Fitting a nanobody to the helices of an OmpH family protein

This site poses a problem of mixed chemistry. On the helices of an OmpH family outer membrane protein from Flavobacteriia, leucines and tyrosines lie among acidic side chains and glutamines. A binder has to cover the greasy patches while giving the polar groups partners to replace the water they lose. Our binder is a nanobody, a single antibody domain with three binding loops, CDR1 to CDR3, on a supporting framework.

The target sequence: MKRIQRLLTVVAFMLAAAPAFAQLNVGYCNTDSIIVKMPEYQTAMAQLEALSAQYRQEIQDLRAEITSKIQNAQANRSTWTQLRLQKEAEEIQTMQNSLEAYQQEAQQDLMTQERALLEPVVEKLQDAVNSVGTENGYDYILDSSVSRGVVIFRKDSHDISQKVLAKLGLI

The starting nanobody: QVQLQESGGGLVQAGGSLRLSCAASGSISSINRMGWYRQAPGKQREFVAISLSGNLFYAGSVKGRFTISRDNAKNTVYLQMNSLEPEDTAVYYCNVLVGGKPYWGQGTQVTVSA

The predicted pose of the binder on its target:
Amino acid sequence: MKRIQRLLTVVAFMLAAAPAFAQLNVGYCNTDSIIVKMPEYQTAMAQLEALSAQYRQEIQDLRAEITSKIQNAQANRSTWTQLRLQKEAEEIQTMQNSLEAYQQEAQQDLMTQERALLEPVVEKLQDAVNSVGTENGYDYILDSSVSRGVVIFRKDSHDISQKVLAKLGLI
Amino acid sequence: QVQLQESGGGLVQAGGSLRLSCAASGSISSINRMGWYRQAPGKQREFVAISLSGNLFYAGSVKGRFTISRDNAKNTVYLQMNSLEPEDTAVYYCNVLVGGKPYWGQGTQVTVSA
């Protein structure tokens, strides 16, 4: 009787003392949906649009000048000498080459400015995600943005997007 | 924050020359993009001359007559305007790009009389 009770007590205690398993605490957030709500992102995108619009206007002005020159040469096809027509064609080609170079440099500048303007915004978002992760004991936080294609399945309870928005002061 | 102040405008007879200056409140040596624009009454603003990554671009109506340049020691952007025509009459604006943001001066009036 006493030996059987001691054995049952030891077995019950061993079963009740099963070690707590360490589990990964994994969260996720949609960084694409968060970043567009940040005022810094909205300001950066407005500046890039202003610069892009400025380049588009300049390119349009250069194109209009080239078109005007072509139309003038066509109107004078029968009245200008062959030498004059040849020199005008060379001028038009030079202007077209300049326009192409300008378009390439403008596109490169837009890419450079986009990177420079968005880098501090992405850093601010990353810092907010890091703070949420540390404060709430997450081991990993996955980017659930559709554009990433990494998160195929998720539990709704592991969405930390509201915590990140709160950390950014957006809610 | 960059502030720009244009100067050097005024009244000139056709065939004359002017040199516009654009003084910046800080160093311009790191600026890759700078330009001059103009706006005549009742017209849209148009570019005149642009320096982008060391490449120079001019509107066709001013090419060969106008030259953009800068003096980093004086923090100043220049537009040398030669062989001026009445069609060059406009308010001229300086523009620079710093940190992805365009900055504009207040403008200086250029008037070319026949």

The structures here are computed models, so read every effect on binding as a prediction, not a measurement. Residues are numbered sequentially along each chain, without an antibody numbering scheme. Each design makes one swap in the current lead, the best design so far, beginning with the starting nanobody.

The binder's R33, in CDR1, lies against target Y55 and forms a salt bridge with target E58. Does R to N at position 33 make the binder less effective in the model? Yes, less effective. No reliable bound arrangement emerges. The shorter, uncharged asparagine probably cannot replace the salt bridge.

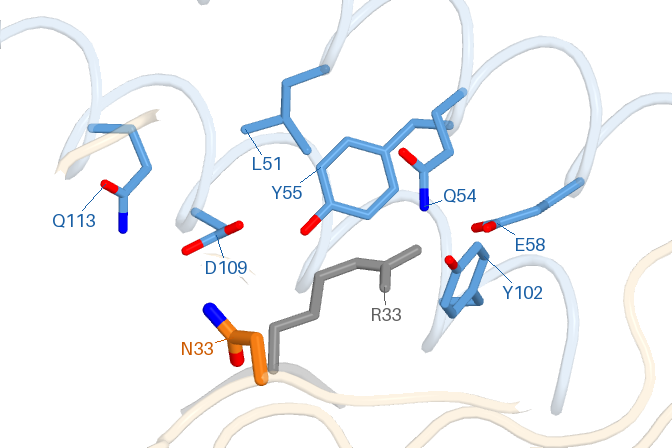
R to N at position 33, overlaid on the earlier pose near target Y55 and E58, with the old side chain gray, the new one orange and target residues blue. The close-ups each come from a single predicted structure, whose polar contacts are dashed; the discussion ignores those that don't recur across predictions.

In CDR2, the binder's F57 rests on target A101 and Y102. Does F to T at position 57 do anything to predicted binding? Yes, it weakens it. The model cannot place this design with confidence, perhaps because threonine offers much less surface than an aromatic ring.

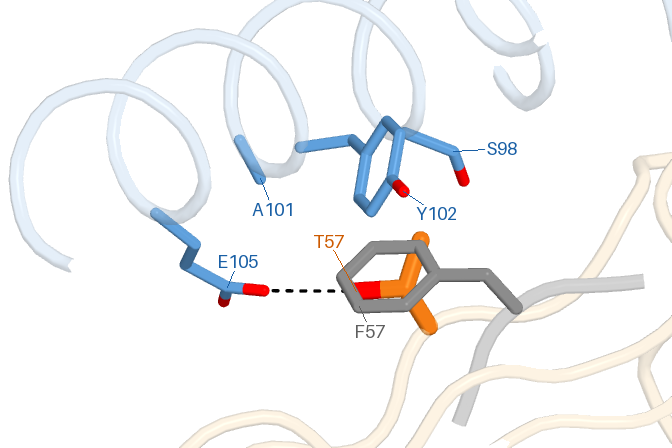
F to T at position 57, with target S98, A101, Y102 and E105.

The binder's I50, also in CDR2, sits against target E58 and Y102. If we swap I to M at position 50, is binding expected to suffer? Yes, it is, and the binding geometry becomes uncertain. Both residues are hydrophobic, so the compact, branched shape of isoleucine may be what matters.

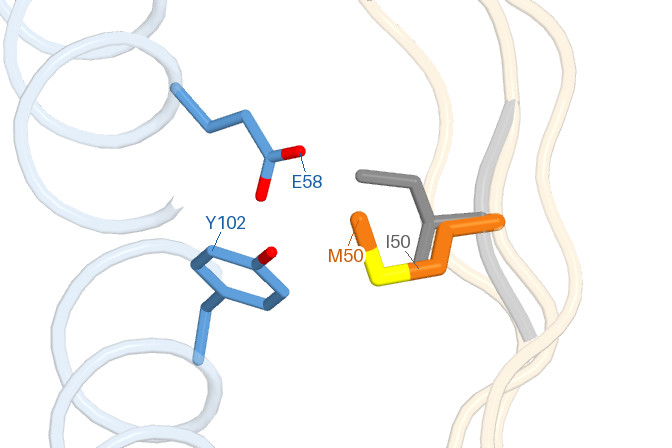
I to M at position 50, overlaid on the earlier pose beside target E58 and Y102.

In CDR3, the backbone of the binder's G100 hydrogen-bonds to target Q113. Does G to R at position 100 make a poorer predicted binder? Yes, a poorer one, with no dependable docking. A long side chain may crowd this close approach, or the loop may need glycine's flexibility.

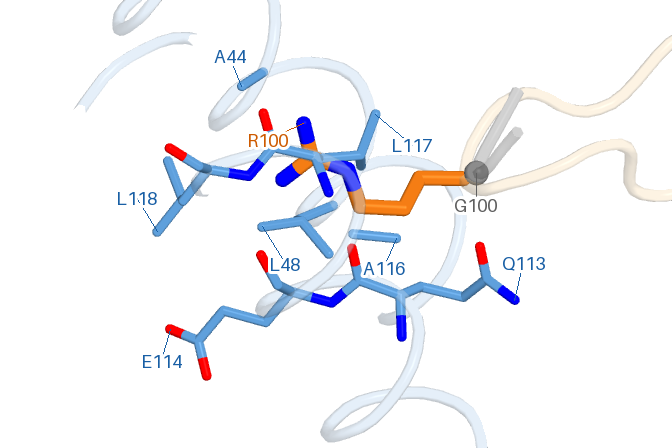
G to R at position 100, overlaid on the earlier pose near target Q113, A116 and L117.

Next door, the binder's K101 leans on target Q47. Does K to R at position 101 affect modelled binding at all? Not really, it is about neutral. Arginine keeps the charge but only grazes Q47, suggesting that this contact contributes little. The lead is unchanged.

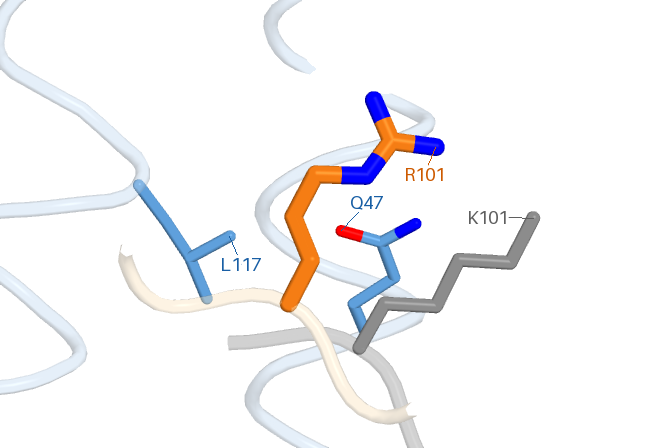
K to R at position 101, with target Q47 and L117.

The binder's L52, in CDR2, nestles among target Y55, Y102, E105 and D109. With L to A at position 52, would predicted binding suffer? Yes, it would. The model finds no convincing complex, and alanine probably leaves empty the space that leucine fills.

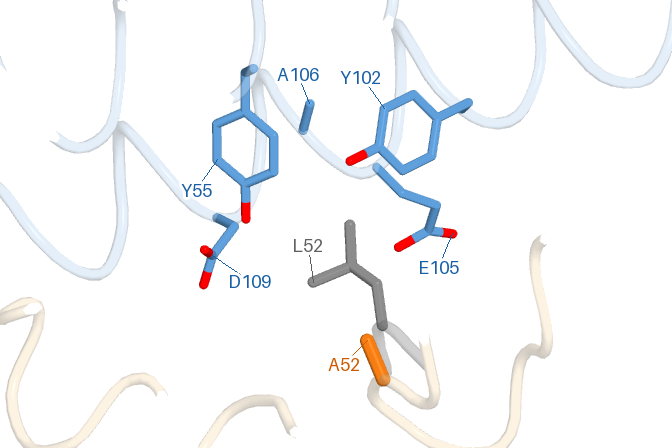
L to A at position 52, overlaid on the earlier pose among target Y55, Y102, E105 and D109.

Take the same leucine, with the same neighbors. Does L to I at position 52 make the binder less effective in the model? Yes, and again its placement is uncertain. Isoleucine matches leucine in size but branches nearer the backbone, which suggests that shape matters as well as volume.

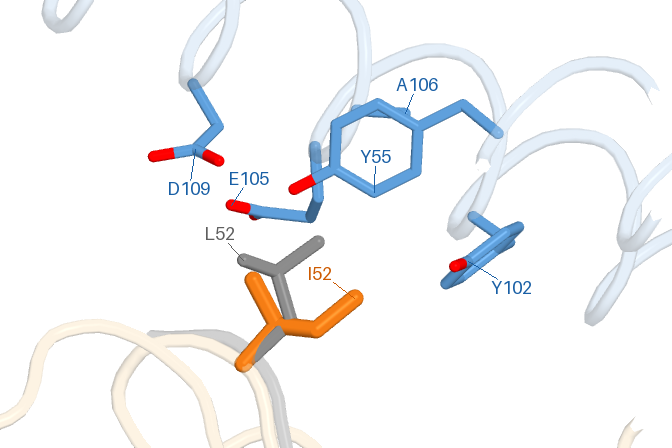
L to I at position 52, overlaid on the earlier pose among target Y55, Y102, E105 and D109.

In CDR3, the binder's L97 presses against target L51 and Q113. Does L to V at position 97 do anything to predicted binding? Yes, it strengthens it greatly. Valine touches the same residues, so the contacts do not explain the gain. A smaller, stiffer side chain may simply settle in more easily. This design becomes the current lead, and V97 is carried forward.

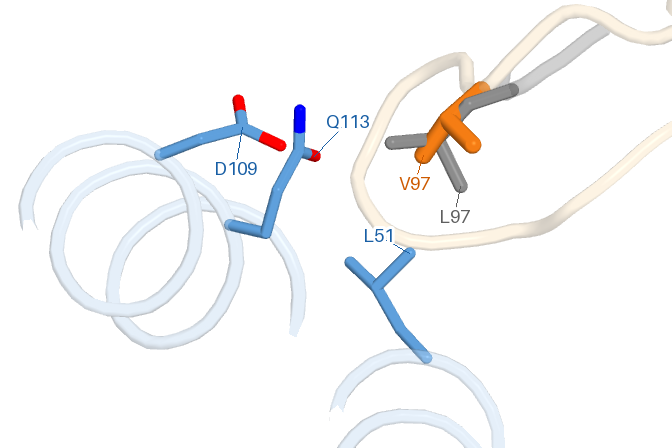
L to V at position 97, with target L51, D109 and Q113.

In this lead, the binder's R33 hydrogen-bonds to target Y55 as well as resting on it and pairing with target E58. If we make R to V at position 33, is binding expected to suffer? Yes, severely, and no trustworthy pose remains. Neither valine nor asparagine serves here, which points to a need for arginine's reach and charge.

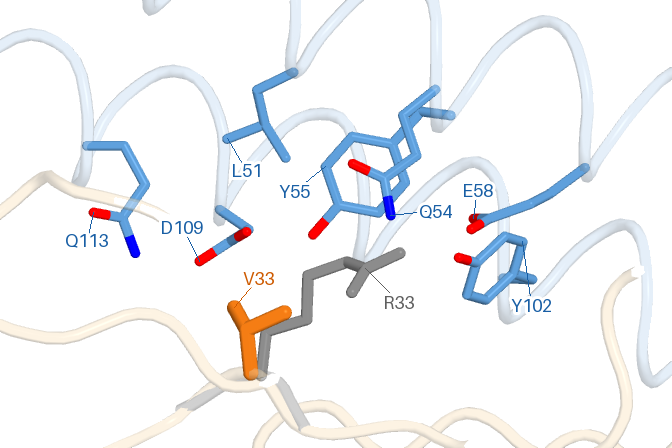
R to V at position 33, overlaid on the earlier pose near target Y55, E58 and Y102.

The binder's K101 still lies against target Q47. Does K to V at position 101 make a poorer predicted binder? No, one about equally effective. Valine keeps the Q47 contact, and the binder's framework residue F47 picks up a contact with target D61. The positive charge seems dispensable, but the swap is not kept.

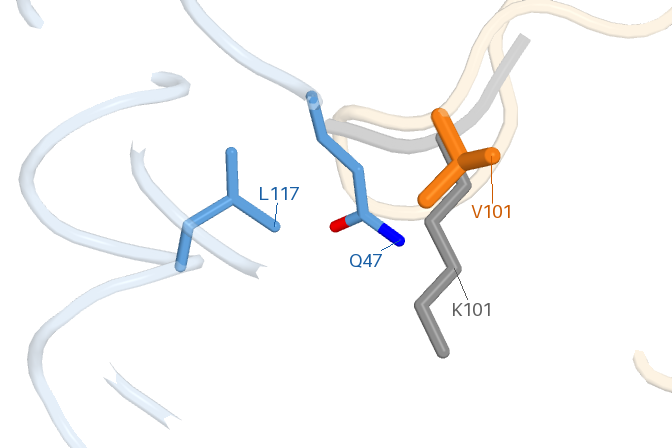
K to V at position 101, with target Q47 and L117.

Return to the binder's G100 and its backbone bond to target Q113. Does G to W at position 100 change modelled binding? Yes, it weakens it sharply, leaving no well-defined complex. As with arginine, the likely trouble is added bulk or lost backbone freedom.

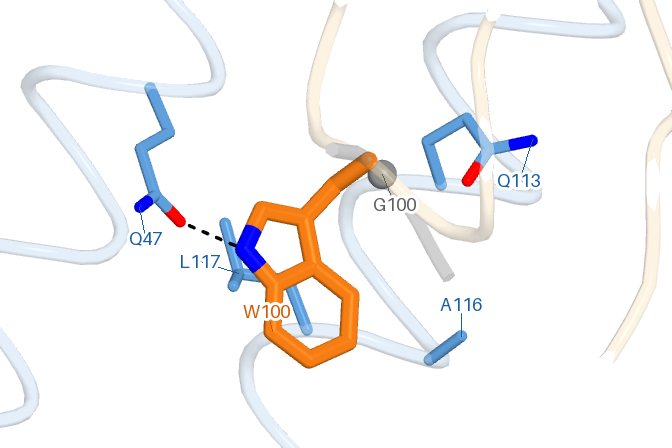
G to W at position 100, with target Q47, Q113, A116 and L117.

At the base of CDR3, the binder's N95 hydrogen-bonds to target Q54. With N to H at position 95, would predicted binding suffer? Yes, badly. The model no longer settles on a way to bind. Histidine can form hydrogen bonds too, but its ring may not fit where the small amide does.

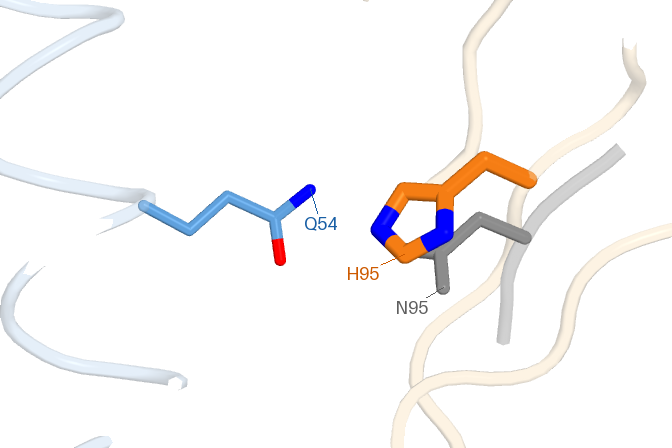
N to H at position 95, beside target Q54.

Consider again the binder's F57, on target A101 and Y102. Does F to S at position 57 make the binder less effective in the model? Yes, less effective. Serine touches Y102 but loses A101, and the binder's N55 loses a hydrogen bond to target E105. The binder's R33, F47 and L52 gain contacts with target L51, D61 and A106 respectively, yet these apparently do not make up for the missing ring.

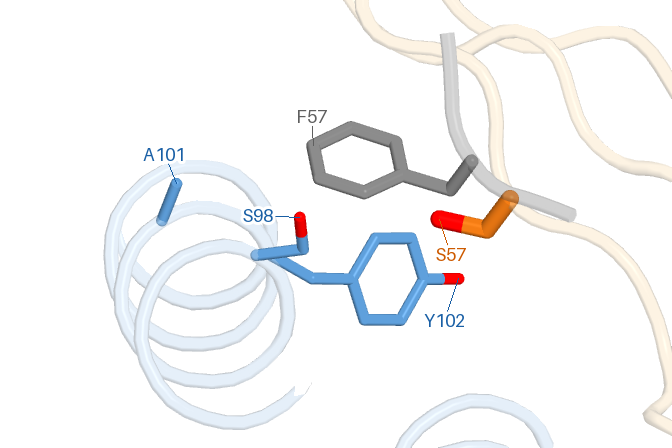
F to S at position 57, with target S98, A101 and Y102.

In CDR1, the binder's N32 hydrogen-bonds to target D109. Does N to L at position 32 do anything to predicted binding? Yes, it weakens it. Leucine makes no lasting contact with the target, and the bond from the binder's S53 to target E105 also disappears. A hydrocarbon side chain has no hydrogen bond to offer aspartate, which probably contributes.

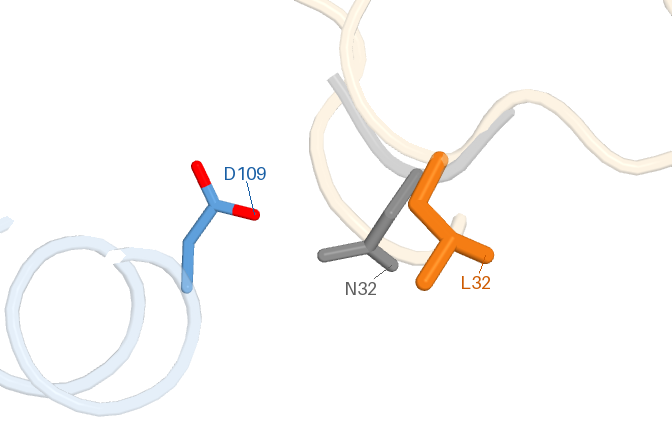
N to L at position 32, beside target D109.

Start once more from the binder's N32, bonded to target D109. If we swap N to G at position 32, is binding expected to suffer? Yes, it is. Glycine also fails to hold on to the target. With both a greasy side chain and none at all falling short, the lost hydrogen bond is the likely common cause.

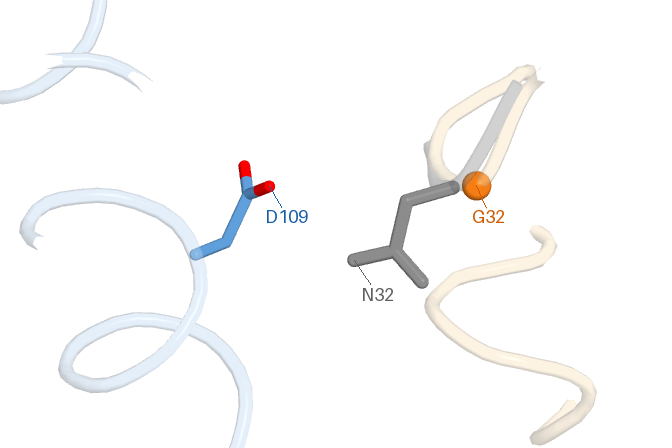
N to G at position 32, beside target D109.

The binder's L52 remains among target Y55, Y102, E105 and D109. Does L to M at position 52 make a poorer predicted binder? Yes, a poorer one. Methionine reaches all the same residues, but the binder's N32 loses its bond to D109. As with alanine and isoleucine, departing from leucine's shape seems to upset the local fit.

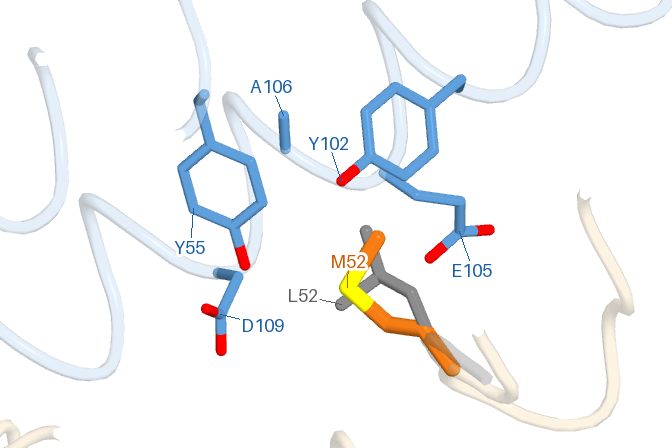
L to M at position 52, among target Y55, Y102, E105 and D109.

The binder's P102, in CDR3, has no persistent contact with the target. Does P to Q at position 102 affect modelled binding? Yes, it strengthens it. Glutamine lies against target L51 and hydrogen-bonds to target Q54. The binder's Y37 also comes to rest on Q54, while its N55 loses the bond to target E105. Glutamine probably suits this mixed patch because it has a carbon stem and a polar tip. This design becomes the current lead.

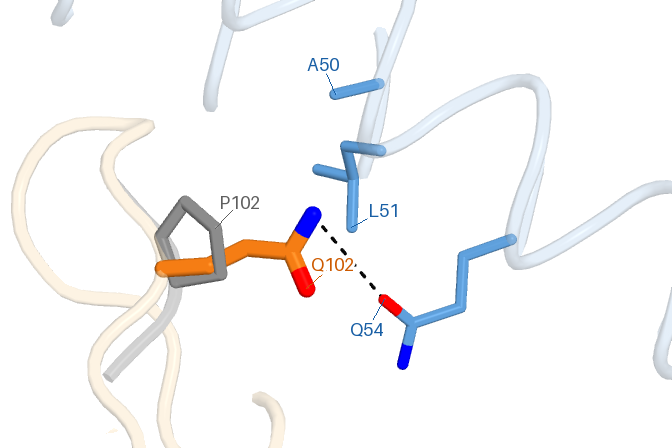
P to Q at position 102, with target A50, L51 and Q54.

The best design overall carries L to V at position 97 and P to Q at position 102. It is predicted to bind far better than the starting nanobody, and its interface is modelled with confidence.

Its sequence: QVQLQESGGGLVQAGGSLRLSCAASGSISSINRMGWYRQAPGKQREFVAISLSGNLFYAGSVKGRFTISRDNAKNTVYLQMNSLEPEDTAVYYCNVVVGGKQYWGQGTQVTVSA

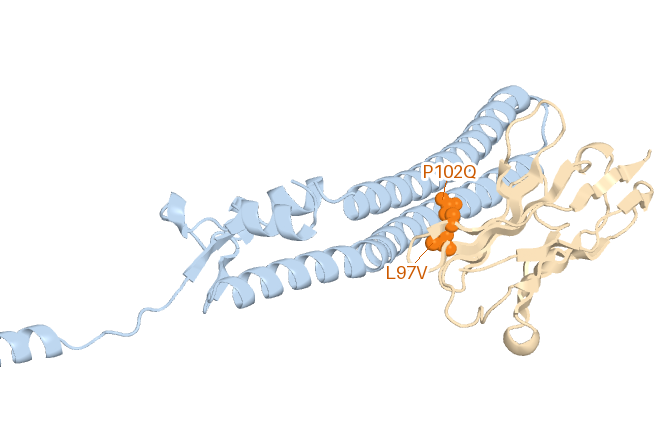
The whole final complex, with the target pale blue, the binder pale orange and the side chains that differ from the start as orange spheres.

What does this target want from a binder? Around its Y55 and Y102, the predictions favor closely fitting hydrophobic side chains: isoleucine at binder position 50, leucine at 52 and phenylalanine at 57. For its acids they favor polar partners, with arginine at 33 for E58 and asparagine at 32 for D109. The binder's S53 and the backbone of its G60 bond to target E105 and E65, and its framework residues Y37 and F47 meet the helix around target E58, though none of these is tested by a swap.

In CDR3, the predictions favor a compact valine at 97 against target L51, glycine at 100 beside target Q113, and glutamine at 102 reaching target Q54. Asparagine is preferred to histidine at 95, although its bond to Q54 is not seen in the final model. Position 101 tolerates lysine, arginine or valine. The predictions argue against bulk at 100, small polar residues at 57, removing the partners of the target's acids, and assuming that similar hydrophobic residues are interchangeable at 50 or 52.